A nanobody against Vitellogenin-6

The target is Vitellogenin-6 (vit-6) from Caenorhabditis elegans.

Target sequence: ANCVVKSTKINTFDQVAYRNQFTPCYSVLAKDCGSEKSEPRFVVLMKKINEKKEWKNVKVVYGENEIEMYKTEEGLICRVNGEEIEYQPESEIEKKQYNIIWLNKNTLKFDSDDVTVQFDGVNARIHLSALYRNQQCGLCGHYDNEKETEFYDAENQENTIPKFAKSYLYKDSKCN

Starting nanobody, numbered sequentially like the target: EVQLLESGGGLVQPGGSLRLSCAASGFTFSEYYMSWVRQAPGKGPEWVSGISTSGGSTYYADSVKGRFTISRDNSKNTLYLQMNSLRAEDTAVYYCARGITMVYGSYFDPRGQGTLVTVSS

A model of the two together, with the target as the first chain:
């Protein structure tokens, strides 16, 4: 299942489309919500980083690792645990439970058994393993094959969608 | 959808050569970096070589530098790997993949069947 996230539109894992505006604060796109007693296996976050351009920052928290992808004037940047990486492969590579792949100059992919995130600096495509059916939450919906419950007892009212979206703002010191 | 079809493998003696091909379809081949990845019996995947969209930049794992040459023909949607001076340790199933891996883990989801290269006396 795929969630497609564009600047003003999200098409969820259950193929429900709605309008959303990103802010300079992270929003949760997709998150492992199935393990209440343990840390989530993944969290995928997105925020806007430029007022004049539709540039975004995507962060993938995967186990103990934090992968950040974002666009700059010089191009698309990837950081792993705060350290910028380049697409020059090296023979001495520590094995991880995920891959980071340059698909081309303008597109990165985070790839794992659980979640795949393809990102071009503006838009993202998120793929989840079927194992997360009924176990994921976020702006990409609940992946429960139920369009009527996509927004948590959703009513077909605009204030229901804004309340849903606000509930997935990620709390940090500058974002309440 | 995205399809990658590897061919050209076989049985060869040490010191021999093989040329692998990867036919691509279902996407705009010229817009993607490409790689070769191999998997030896009982071992995890190993990135072998990568190439830029135009073919102007090529990259190699230390284990194959000087012996293998990656290339592409965008008019034929085909990726190639010329393997010379083959050694027993080159025995593996070879896969092509979209992109150049920067952080290579134990995870690999091949799109094709791969092509078996066996280097044996």
């Amino acid at each position: 299942a795929n969630c497609v996230v564009k600047s003003t539109k999200i098409n969820t894992f259950d193929q429900v489309a709605y309008r959303n505006q990103f802010t300079p604060c992270y929003s949760v796109l997709a998150k492992d919500c199935g393990s209440e007693k343990s840390e989530p296996r993944f969290v995928v976050l997105m925020k806007k980083i430029n007022e004049k351009k539709e540039w975004k920052n995507v962060k993938v928290v995967y186990g103990e690792n934090e992968i950040e992808m974002y666009k700059t004037e010089e191009g698309l940047i990837c950081r792993v645990n705060g350290e910028e990486i380049e697409y020059q492969p090296e023979s001495e590579i520590e094995k991880k439970q995920y891959n980071i792949i340059w698909l081309n100059k303008n597109t990165l992919k985070f790839d794992s058994d659980d979640v795949t995130v393809q990102f071009d600096g503006v838009n993202a495509r998120i793929h989840l393993s079927a194992l997360y059916r009924n176990q994921q939450c976020g702006l990409c919906g609940h992946y429960d094959n139920e369009k009527e419950t996509e927004f948590y007892d959703a009513e077909n009212q605009e204030n229901t969608i804004p309340k849903f979206a606000k509930s997935y703002l990620y709390k940090d010191s500058k974002c309440n | 959808e995205v399809q990658l079809l590897e061919s050209g493998g076989g049985l060869v003696q040490p010191g021999g050569s093989l040329r692998l091909s990867c036919a691509a379809s279902g996407f705009t081949f010229s817009e993607y970096y490409m790689s070769w990845v191999r998997q030896a019996p009982g071992k995890g995947p190993e990135w072998v070589s990568g190439i830029s969209t135009s073919g102007g930049s090529t990259y190699y794992a230390d284990s194959v530098k000087g012996r293998f040459t990656i290339s592409r023909d965008n008019s034929k949607n085909t990726l190639y790997l010329q393997m010379n001076s083959l050694r027993a340790e080159d025995t593996a199933v070879y896969y092509c993949a979209r992109g150049i891996t920067m952080v290579y883990g134990s995870y690999f989801d091949p799109r094709g069947q791969g092509t078996l290269v066996t280097v044996s006396s």

All structures and binding effects described here come from computation rather than measurement.

The first round makes Thr101Tyr and Met102Phe in the binder's CDR3. Thr101 rests against target Asn99, while Met102 lies among target Ile85, Glu86, Tyr87 and Trp102. The variant should bind more tightly than the starting nanobody, according to the prediction, and it becomes the working design. Tyr101 also reaches target Ile101, and Phe102 adds target Gln88 and Pro89. The rings plausibly cover more surface, though neither edit is tested alone.

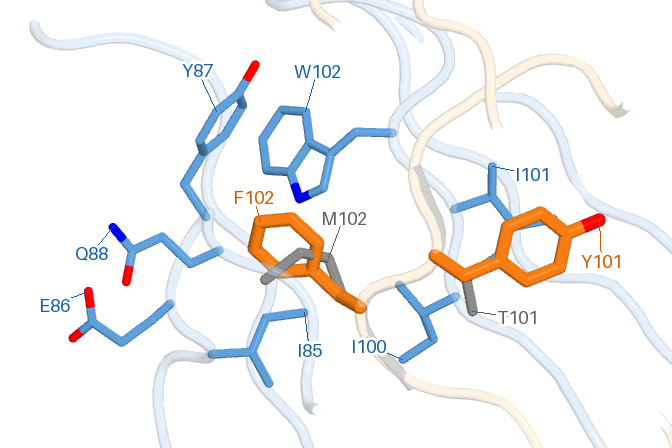
Thr101Tyr and Met102Phe, with old side chains in gray, new ones in orange, and target residues including Ile85, Tyr87, Ile101 and Trp102 in blue. The close-ups each come from a single predicted structure, whose polar contacts are dashed; the text goes by what most predictions agree on, which may be fewer bonds.

The second round pairs Ile100Met with Phe102Met. Both old residues touch target Pro89, and binder Ile100 shares a backbone hydrogen bond with target Trp102. Predicted affinity is essentially unchanged, so the working design stands. Met100 preserves the isoleucine's contacts, while Met102 trades target Gln88 and Pro89 for target Ile100. These positions seem to accept more than one hydrophobic shape.

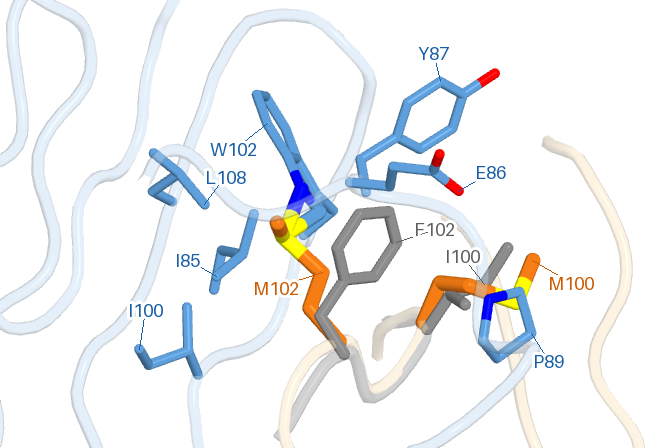
Ile100Met and Phe102Met beside target Ile85, Tyr87, Pro89, Ile100 and Trp102.

The third round tries Tyr32His in CDR1, where the tyrosine leans on target Leu103. Computed affinity decreases slightly relative to the working design, and the edit is set aside. Histidine still meets Leu103, but a few contacts elsewhere lapse, and binder Arg98 and Arg111 come near target Lys109. The smaller ring or the nearness of like charges may account for the cost.

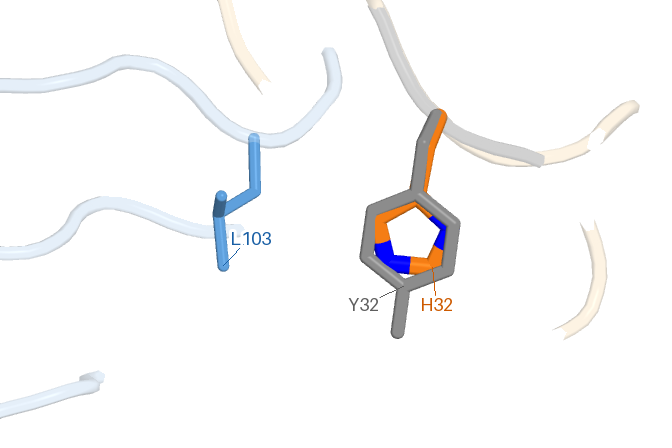
Tyr32His beside target Leu103.

The fourth round combines Tyr32His, next to target Leu103, with Ser106Glu in CDR3, where the serine's backbone bonds to that of target Lys96. With both in place, the target is predicted to be engaged about as well as by the working design, which is retained. Both contacts survive. A bond between backbones needs no particular side chain, which may explain why glutamate is tolerated.

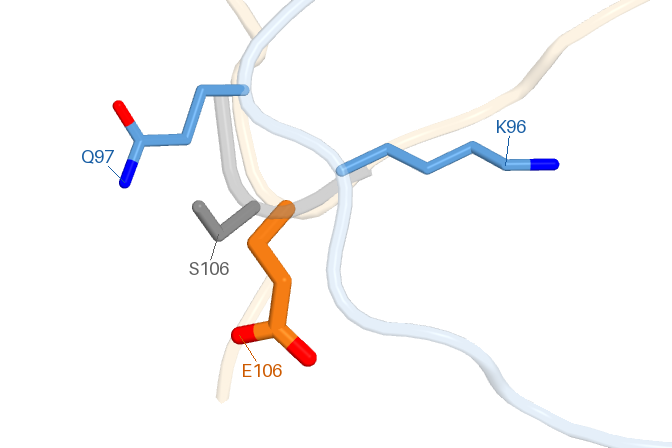
Ser106Glu beside target Lys96 and Gln97.

The fifth round brings together Tyr32His, Tyr101Trp and Tyr104Arg. Tyr32 contacts target Leu103, Tyr101 covers target Asn99 and Ile101, and Tyr104, also in CDR3, meets target Ile93. The binder bearing these edits is expected to stick slightly better and becomes the working design. His32 and Trp101 keep their predecessors' partners. Arg104 lies along target Pro89 and hydrogen bonds to the backbone of target Gln88 and Pro89. Arginine is a good donor to backbone carbonyls, but the small gain belongs to the edits as a group.

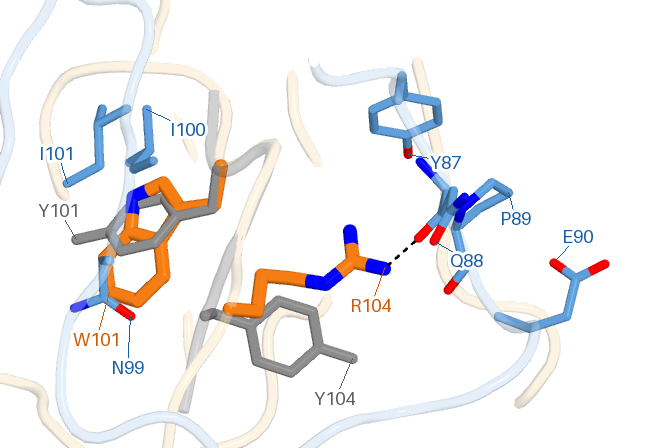
Tyr101Trp and Tyr104Arg with target Gln88, Pro89, Asn99 and Ile101.

The sixth round makes Tyr59Lys in CDR2 along with Ile100Phe, Val103Phe and Arg104Trp. Tyr59 touches target Tyr87, and Val103 sits among target Lys96, Tyr98 and Ile100. Binder Ile100 bonds to the target backbone at Trp102, and Arg104 does so at Gln88 and Pro89. The variant is predicted to bind far less tightly than the working design and is dropped. It cannot be placed reliably on the target, so its contacts are unknown. Several bulkier side chains may crowd CDR3, and losing Tyr59 may add to the damage.

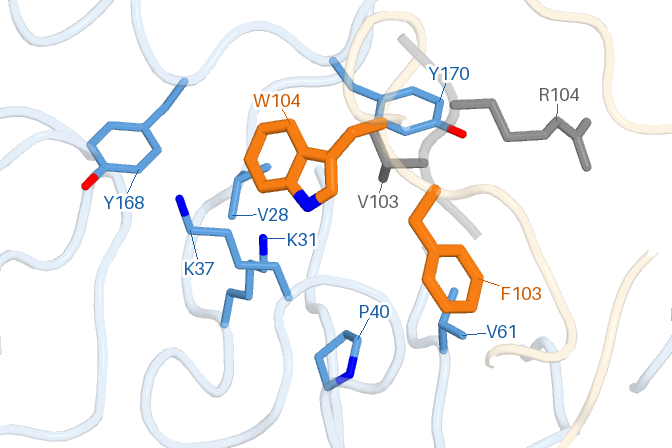
Val103Phe and Arg104Trp, with the old binder laid onto the new pose, near target Val28, Lys31, Tyr168 and Tyr170.

The seventh round tests Trp101Tyr alone, where the tryptophan spans target Asn99 and Ile101. Modelled affinity is about the same, and Trp101 stays. Tyrosine touches the same residues, suggesting that the larger ring system adds little here.

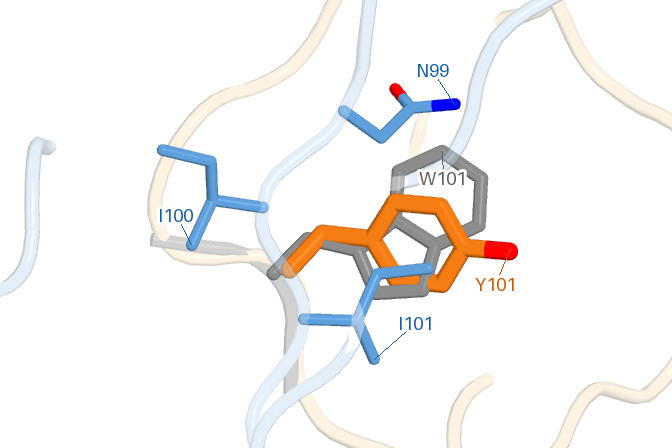
Trp101Tyr beside target Asn99, Ile100 and Ile101.

The eighth round makes His32Phe, Val103Tyr and Tyr107Arg. His32 meets target Leu103, and Val103 pairs its backbone with target Ile100 while touching target Lys96 and Tyr98. Tyr107, in CDR3, lies over target Asp111, Ser112 and Asp113. Predicted affinity decreases relative to the working design, and the edits are discarded. Phe32 still meets Leu103, and Arg107 forms salt bridges with both aspartates. Tyr103 reaches target Val80, Ile85 and Ile93 but loses Tyr98 and the backbone bond. Its bulk may disturb the pairing of the chains, a loss that salt bridges need not repay, although no edit is isolated.

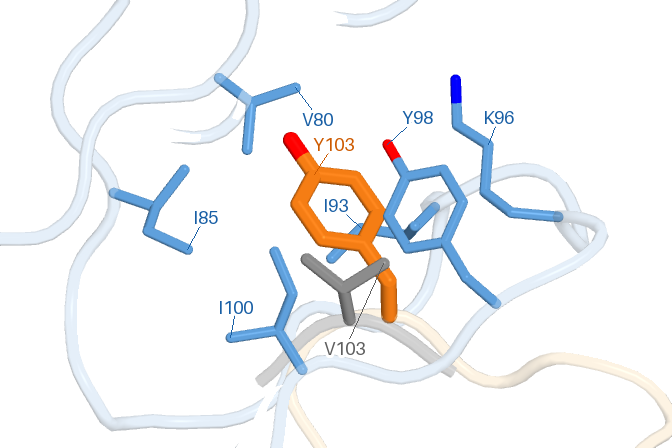
Val103Tyr among target Val80, Ile85, Ile93, Lys96, Tyr98 and Ile100.

The ninth round combines Thr53Asp, Asp62Ala, Trp101Tyr and Ser106Glu. Thr53 in CDR2 only grazes target Asn104, and framework Asp62 sits near the similarly charged target Glu90. Trp101 covers target Asn99 and Ile101, and Ser106 bonds to the backbone of target Lys96. With these edits in place, the target is predicted to be engaged better, and all are carried into the working design. Asp53 finds no lasting partner, and Tyr101 keeps the existing contacts. Ala62 gains a backbone bond with target Pro89, and Glu106 adds contact with target Lys95. Relief of repulsion at position 62 and an acid placed near lysines are both plausible contributors.

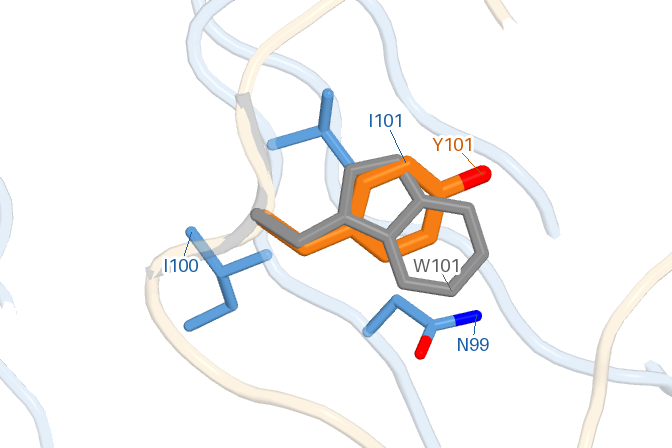
Trp101Tyr with target Asn99, Ile100 and Ile101.

The tenth round tries Arg104Trp, replacing a residue that now bonds to the target backbone at Gln88 and Lys96. The binder bearing it is expected to stick about as well as the working design, which keeps arginine. Trp104 settles against target Glu90, as does binder Trp47, while several backbone bonds disappear. The gains and losses appear to balance, so arginine's bonds seem dispensable.

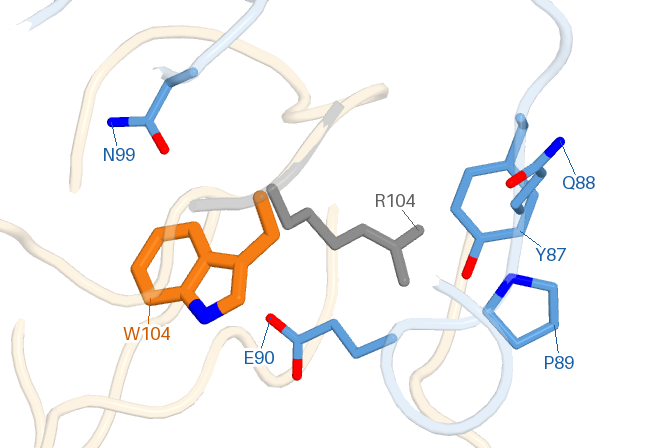
Arg104Trp beside target Tyr87, Gln88, Pro89 and Glu90.

The eleventh round makes Ala62Lys, where the alanine's backbone bonds to target Pro89. The variant is predicted to bind about as well as the working design and is not adopted. Lys62 has no persistent target contact. The bond to Pro89 therefore seems to matter little, and a positive charge brings no evident benefit.

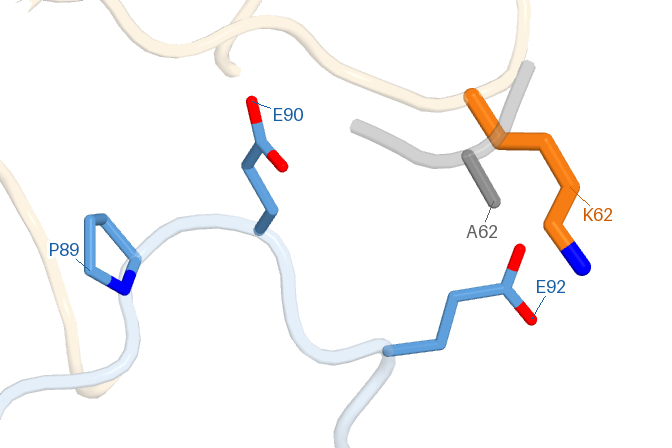
Ala62Lys near target Pro89, Glu90 and Glu92.

The twelfth round makes Arg98Met at the base of CDR3, where the arginine just brushes target Ile101 and Leu103. Computed affinity is probably reduced, and Arg98 stays. Methionine makes the same faint contacts. Elsewhere some contacts form and others lapse, including that of binder Tyr59 with target Tyr87, but they offer no clear explanation.

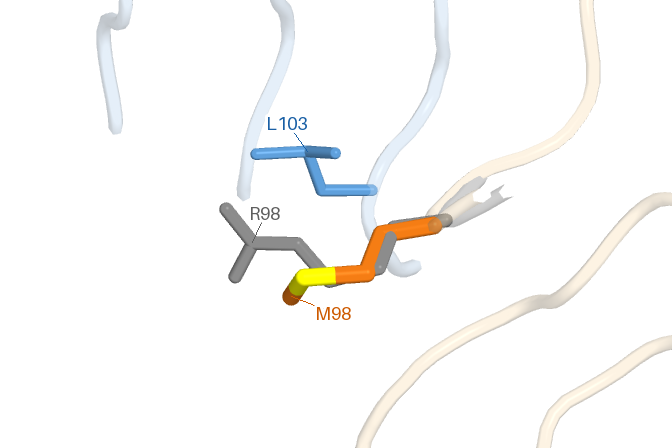
Arg98Met beside target Leu103.

The thirteenth round tries Ser57Arg in CDR2, where the serine has no regular partner on the target. Predicted affinity roughly matches that of the working design, which is left as it is. Arginine finds no partner either, so the position probably contributes little, despite some shifting of contacts nearby.

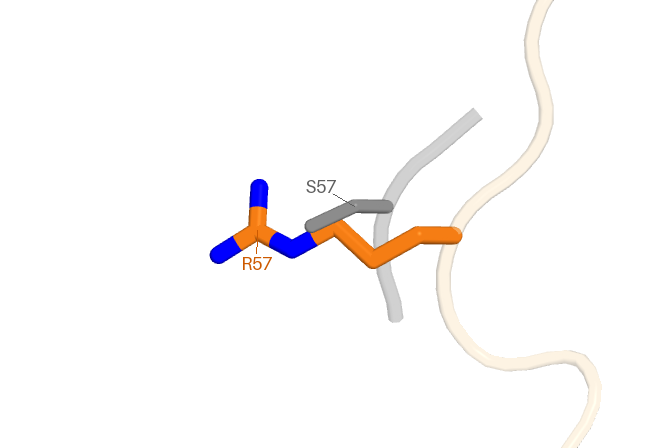
Ser57Arg, with no target residue close enough to be drawn.

The fourteenth round makes Glu31Leu, Tyr59Val and Val103Asp. The backbone of Glu31, in CDR1, bonds to target Asn104, Tyr59 touches target Tyr87, and Val103 fits among target Lys96, Tyr98 and Ile100. With these edits in place, the target is predicted to be engaged far worse than by the working design, and they are rejected. No dependable arrangement of the complex emerges. A carboxylate in valine's largely nonpolar surroundings would probably be costly, but the other edits may share the blame.

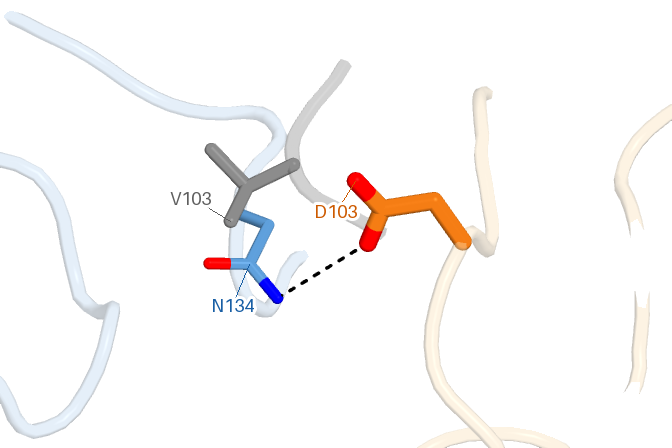
Val103Asp, with the old binder laid onto the new pose, near target Asn134.

The best design overall is the one from the ninth round, predicted to bind far better than the start and modelled with a confident interface. It carries Tyr32His, Thr53Asp, Asp62Ala, Thr101Tyr, Met102Phe, Tyr104Arg and Ser106Glu.

Final sequence: EVQLLESGGGLVQPGGSLRLSCAASGFTFSEHYMSWVRQAPGKGPEWVSGISDSGGSTYYAASVKGRFTISRDNSKNTLYLQMNSLRAEDTAVYYCARGIYFVRGEYFDPRGQGTLVTVSS

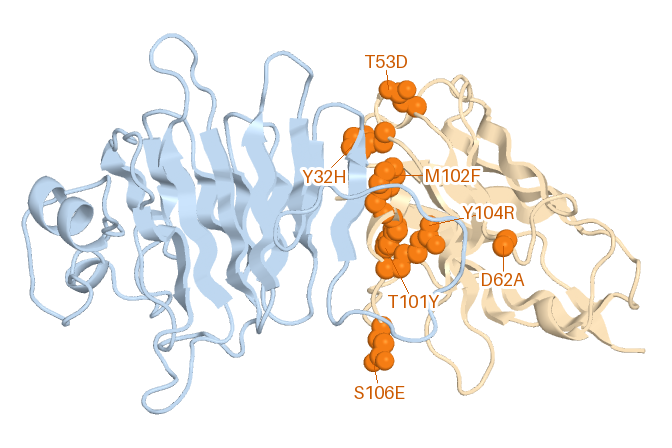
The whole final complex, with the target in pale blue, the binder in pale orange and the side chains that differ from the start as orange spheres.

The predictions favor a binder whose CDR3, from position 100 to 107, makes backbone hydrogen bonds along the target between Lys96 and Trp102, with binder Glu31 and Tyr33 continuing the contact from target Leu103 to Lys105. They favor an aromatic ring at binder position 101, where tyrosine and tryptophan serve equally, and hydrophobic side chains at 100 and 102, where isoleucine with phenylalanine does about as well as a pair of methionines. Position 104 accepts arginine or tryptophan, 106 serine or glutamate, and 62 alanine or lysine. An acid at 62, close to target Glu90, is probably best avoided.

The predictions also favor keeping the binder's compact Val103, its Tyr59 against target Tyr87, and probably its Arg98. Every variant with an aromatic or acidic residue at 103, or without Tyr59, loses predicted affinity, although each carries other edits too. New salt bridges and a longer reach appear to be a poor exchange when they come with a loss of backbone pairing at the center of CDR3.